The target was a bacterial polymerase nucleotidyl transferase domain-containing protein.

Target sequence: MSELRDHHCIDAATREAVQRFMARAKASPALPGVVVGAVLFGSRARGEQRPDSDADVAVLLAGDHACRVDVGLHLADIAFDLMLETDILIEAIPLWQDEWSHPERFSNPALIERIRHEGVFL

Starting nanobody, numbered sequentially along its chain: QVQLQESGGGLVQPGGSLRLSCAASGFTSSTKGLSWVRQAPGEGREWVSSIDLDDGSTYYADSVKGRFTIARDNVKNTLYLLMDSLKSDDTAVYYCARLGGYYGLISWGQGTQVTVSS

Computed backbone of the complex, before any changes:
Amino acid sequence: MSELRDHHCIDAATREAVQRFMARAKASPALPGVVVGAVLFGSRARGEQRPDSDADVAVLLAGDHACRVDVGLHLADIAFDLMLETDILIEAIPLWQDEWSHPERFSNPALIERIRHEGVFL
Amino acid sequence: QVQLQESGGGLVQPGGSLRLSCAASGFTSSTKGLSWVRQAPGEGREWVSSIDLDDGSTYYADSVKGRFTIARDNVKNTLYLLMDSLKSDDTAVYYCARLGGYYGLISWGQGTQVTVSS
């Protein structure tokens, strides 16, 4: 039990990169007040990452849906700038809270179910 | 390390055609797609087209559907955007971009300029 928990610990580099990413996302004038949280998932959440693994982050958004592609592109700009500083590339997936609560409203419900199962709120 | 290098941009007249190329290298098994994204002067970035590397499915923005074709050549590791019936509104810097394991946009190249003179 404790051994499994230790294998799911988030390494310091990943935690730092995601925290800096979220700070910039929350401060962005393009996304004011919409960003409410982050869920790390994928190999870095499972403790199975390689040094060159992406950090997979679901970015939770409040309010009415905006254009998913535009929000995704903006998040990718922030992630790219941080990759230059941290050497960790964040794959940011925008999800509105109603999709998080009701995965059938998202184009790939199975992805949200997987994130709920293995994800780590940061 | 994934490298993306766009080329093929230029000046064309309305109604003309161009083929953009993107040399892509360093793919890992976690790369699931490639995309074209463009940015017109003074505007935000706009998604143009994507191709799924697993099944070859293609997707297009409404503004380019029927005029643009995305294709790839696995032997040369090259992504193409065939642009027909070009309009002044298509003037932009075009970037090719990598989609990660969950189809999020994670990196792009330096871009190539397309100018459609009116």

All structures and effects on binding described here were computed, and none was measured in an experiment.

## Variant 1: I106D

The variant with I to D at binder position 106 was predicted to engage the target less strongly than the starting design did. In CDR3, the binder's third variable loop, I106 had rested against target L89 and E91. With aspartate, the binder could not be placed reliably. The swap plausibly removed a nonpolar contact while bringing a negative charge near the acidic E91.

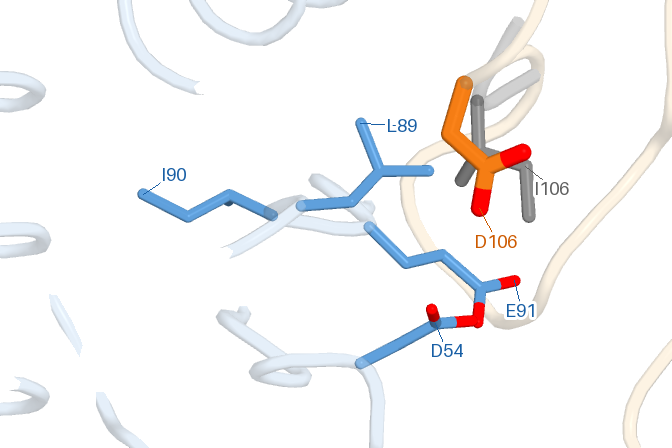
I106D is laid onto the earlier pose near target L89 and E91, with the old side chain gray, the new one orange and target residues blue. Each close-up shows one of several predicted models, with close polar atoms joined by dashes; the text follows the consensus of the predictions, so the two can differ.

## Variant 2: Y102L

Swapping Y to L at position 102 of CDR3 gave poorer predicted binding. The tyrosine had touched target F41, D56, E91, I93 and L111, and its backbone had hydrogen-bonded to E91. No dependable pose emerged for leucine, which may have been too short to span that patch.

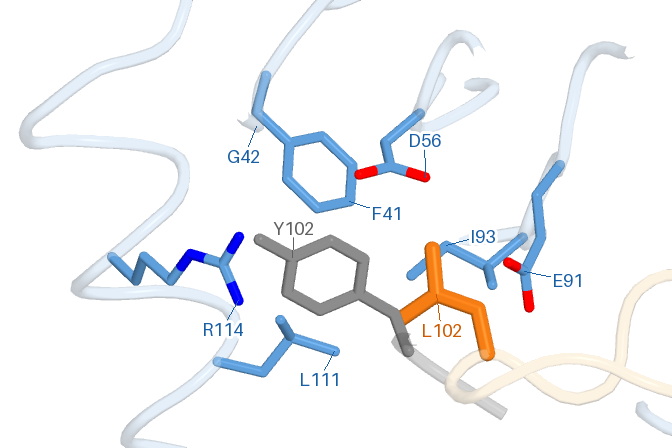
Y102L is shown with target F41, D56, E91, I93 and L111.

## Variant 3: Y102F

The variant with Y to F at position 102 probably bound less strongly, according to the prediction. Phenylalanine retained the ring that had lain against target F41 and L111, yet its placement was uncertain. This suggested that the hydroxyl mattered, perhaps by suiting the polar edge of the patch at target D56.

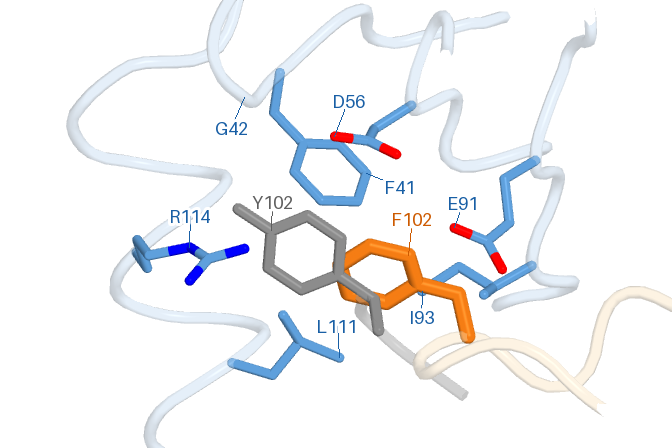
Y102F appears beside target F41, D56 and L111.

## Variant 4: Y102R

For Y to R at position 102, predicted binding went down. Arginine could in principle have paired with the tyrosine's acidic neighbors, target D56 and E91, but no trustworthy pose supported that. A flexible, charged chain was probably a poor substitute for a ring against the nonpolar part of the patch.

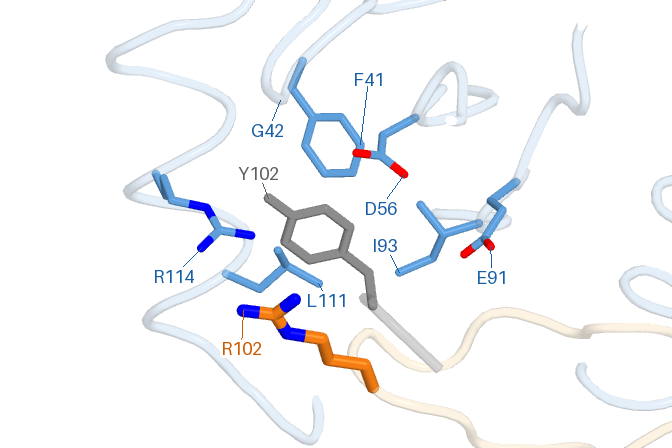
Y102R is drawn among target F41, D56, E91 and R114.

## Variant 5: R98L

Introduced into CDR3, R to L at position 98 was a setback for predicted binding. The arginine had only grazed target D54 and L89, and the variant had no reliable pose, so the contacts explained little. Losing a positive charge near D54 was one possible cause.

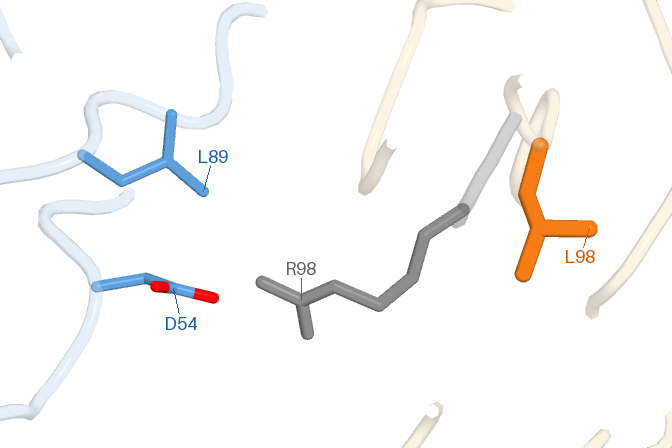
R98L is shown near target D54 and L89.

## Variant 6: G101Q

With G to Q at position 101 of CDR3, the binder was predicted to engage the target more strongly than the starting design did. Glutamine kept the backbone hydrogen bond to target E91 and added no contact of its own, while binder S107 came to rest on target F80. The benefit may have been indirect, since glutamine restricts a loop more than glycine does. This became the best design so far.

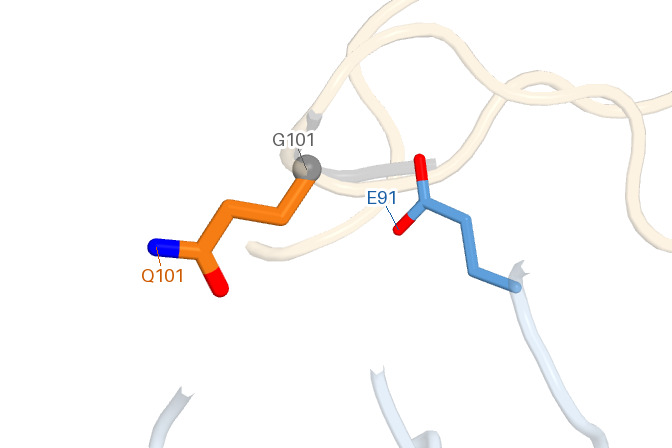
G101Q appears next to target E91.

## Variant 7: I106W

The variant with I to W at position 106 showed poorer computed binding than the best design so far. Tryptophan still touched target E91 but traded L89 for A76. Binder S29 and S30 gained contacts around target R50, D52 and D54, while binder W47, L105 and S107 lost theirs with target V69, L73 and F80, respectively. The bulky ring seemed to have shifted the whole binder.

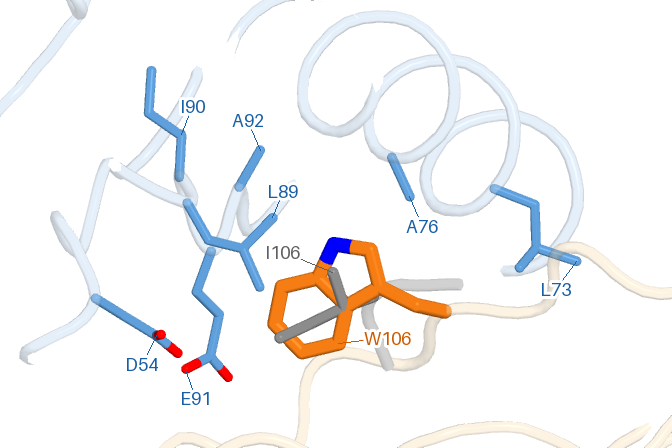
I106W is shown near target A76, L89 and E91, with the old binder laid onto the new pose.

## Variant 8: Y102L with Q101

With Y to L at position 102, the binder carrying Q101 was expected to bind far less strongly. Tyrosine had contacted target F41, D56, E91 and L111 in this design, and leucine again left the pose unresolved. Glutamine next door apparently could not make up for the missing ring.

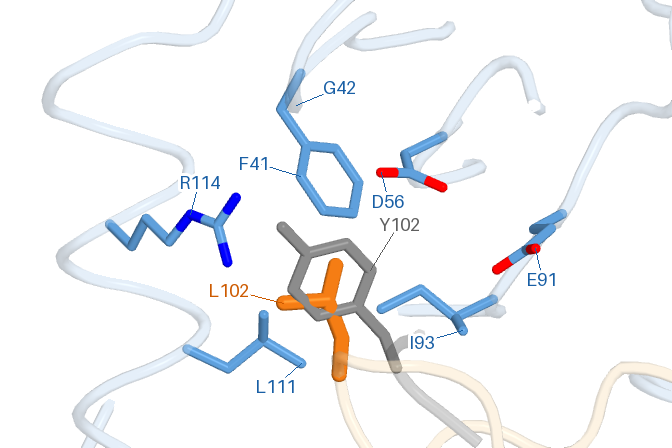
Y102L is drawn with target F41, D56, E91 and L111.

## Variant 9: L105F

For L to F at position 105 of CDR3, predicted binding went up. Leucine had touched target L73, whereas phenylalanine reached V69, G72 and L73. Because glycine lacks a side chain, G72 plausibly left a hollow in this helix for the ring to cover.

In the binder's framework, R45 moved its salt bridge from target D77 to D70 and met L73. Binder W47 lost contact with target V69, and binder R98 lost a salt bridge to target D54. F105 was carried forward with Q101.

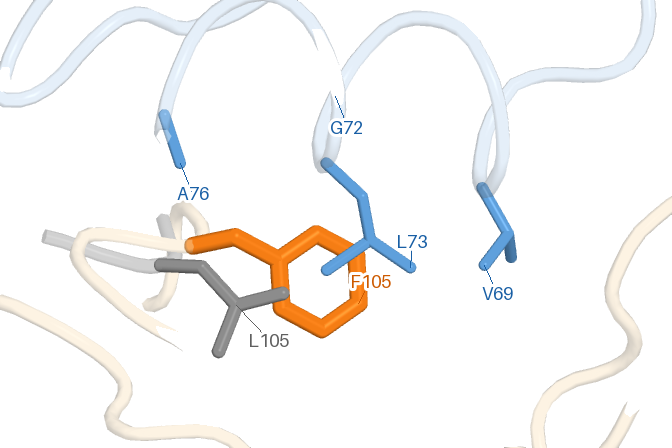
L105F is shown against target V69, G72 and L73.

## Variant 10: Q101Y

Introduced into this binder, Q to Y at position 101 was a large setback for modeled binding. Glutamine had held target E91 through a backbone hydrogen bond, but the tyrosine variant could not be positioned with confidence. The contacts did not reveal why.

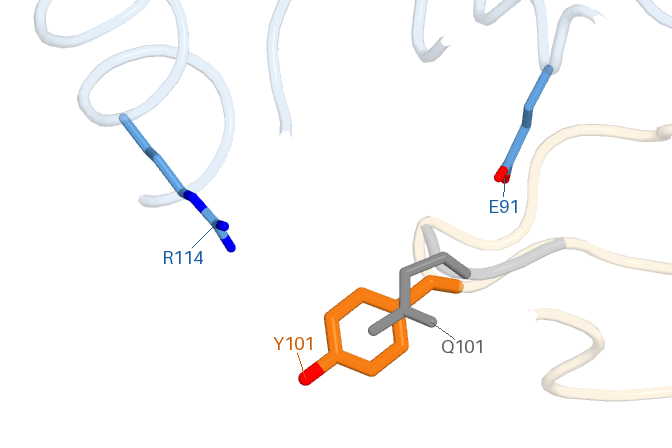
Q101Y appears with target E91 and R114.

## Variant 11: G104T

The variant with G to T at position 104 of CDR3 was predicted to engage the target far less strongly than the best design so far did. Glycine had bonded to target E91 through its backbone. Threonine also hydrogen-bonded to E91 and pressed against E91 and I93, but binder Y103 lost its backbone bond to that glutamate.

Binder R45 also switched from target D70 back to D77, while binder W47 and Y102 regained target V69 and I93. Despite the added contacts, the branched side chain may have distorted a closely fitted loop.

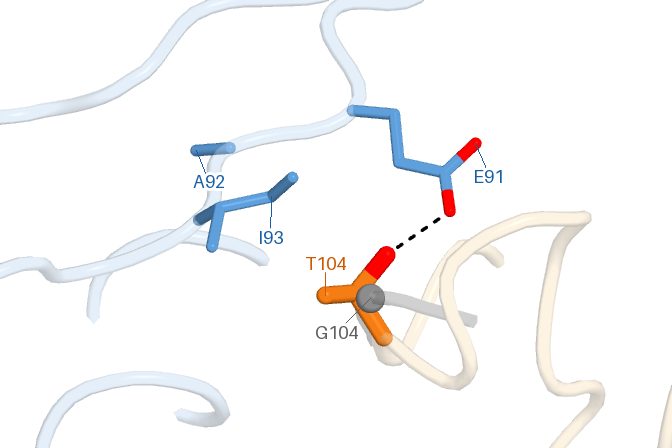
G104T is shown beside target E91, A92 and I93.

## Variant 12: Y102L with Q101 and F105

Swapping Y to L at position 102 gave much poorer predicted binding. Tyrosine had still lain against target F41, D56, E91 and L111, and leucine yielded no credible arrangement of the complex. Broader contact at binder position 105 evidently did not make the tyrosine dispensable.

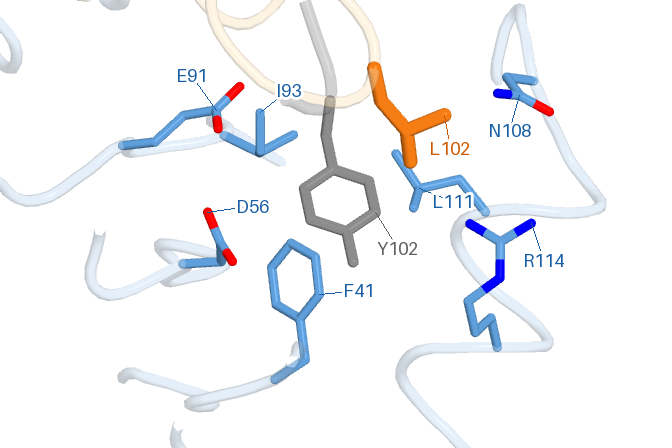
Y102L is laid onto the earlier pose among target F41, D56, E91 and L111.

## Variant 13: G104R

The variant with G to R at position 104 probably bound far less strongly, as modeled. Glycine's backbone had been bonded to target E91, and with arginine the binder's placement became uncertain. Any attraction to the glutamate was perhaps outweighed by a lack of room.

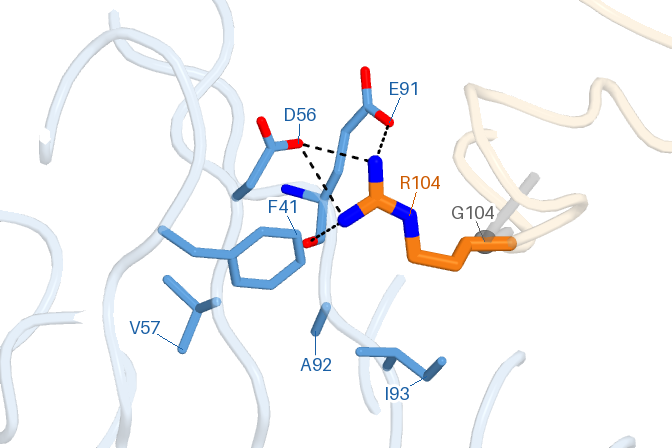
G104R is drawn near target D56, E91, A92 and I93.

## Variant 14: Y103G

For Y to G at position 103 of CDR3, computed binding went up. The tyrosine had engaged the target only through a backbone hydrogen bond to E91, which glycine preserved. No contact was gained, and binder R45 stopped touching target L73, so the contacts did not explain the gain. Glycine may have eased the loop's turn. G103 joined Q101 and F105 in the best design so far.

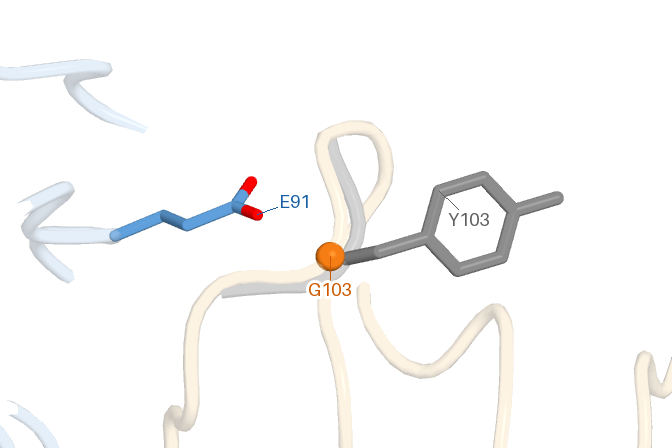
Y103G appears beside target E91.

## Variant 15: G104T with G103

Introduced next to G103, G to T at position 104 was a setback for predicted binding. In place of glycine's backbone bond, threonine again hydrogen-bonded to target E91 and leaned on E91 and I93. Binder Y102 gained target I93 but lost its packing against E91, and both Y102 and G103 lost their backbone bonds to that glutamate. Once more, threonine seemed to make contacts at its neighbors' expense.

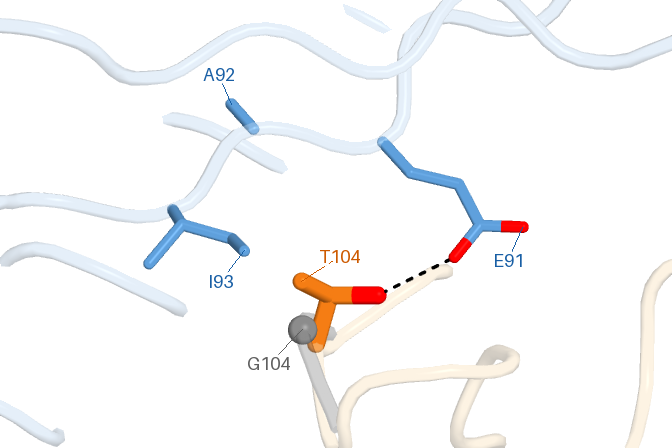
G104T is drawn with target E91, A92 and I93.

## Variant 16: Q101Y with G103

With Q to Y at position 101, the binder was predicted to engage the target far less strongly than the best design so far did. Both residues made the same backbone hydrogen bond to target E91, leaving the drop unexplained by contacts. The side chain may have mattered through the shape of the loop.

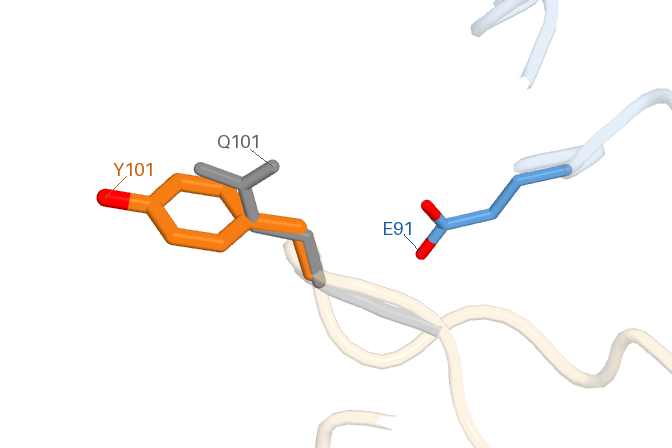
Q101Y is shown next to target E91.

## The final design and its lessons

The best design overall combined G to Q at position 101, Y to G at position 103 and L to F at position 105. Its predicted binding was far better than that of the starting design, and its interface was modeled with confidence.

Final sequence: QVQLQESGGGLVQPGGSLRLSCAASGFTSSTKGLSWVRQAPGEGREWVSSIDLDDGSTYYADSVKGRFTIARDNVKNTLYLLMDSLKSDDTAVYYCARLGQYGGFISWGQGTQVTVSS

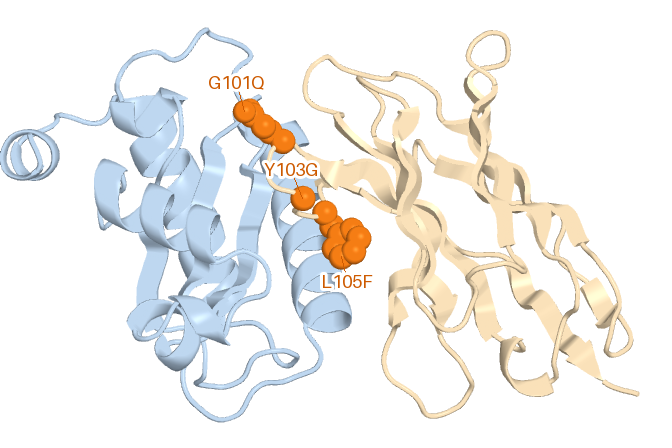
The final complex shows the target in pale blue, the binder in pale orange and the side chains that differ from the start as orange spheres.

The predictions favored a CDR3 whose backbone, from positions 101 to 104, hydrogen-bonded to target E91. Among the residues tried, glutamine did best at 101 and glycine at 103 and 104. Around this loop, the preferred binder side chains were tyrosine at 102 against target F41, D56, L111 and R114, phenylalanine at 105 over target V69, G72 and L73, and isoleucine at 106 against target L89 and E91. Arginine was preferred to leucine at 98.

Other binder residues contributed contacts but were never varied: S30 hydrogen-bonded to target D54, V37 touched target V69, R45 formed a salt bridge with target D70, and W108 packed against and hydrogen-bonded to target L73 and D77.

The predictions disfavored replacing binder Y102, even with phenylalanine, and placing tyrosine at 101, threonine or arginine at 104, or aspartate or tryptophan at 106. Extra contacts did not pay when they came with the loss of the loop's backbone bonds to target E91.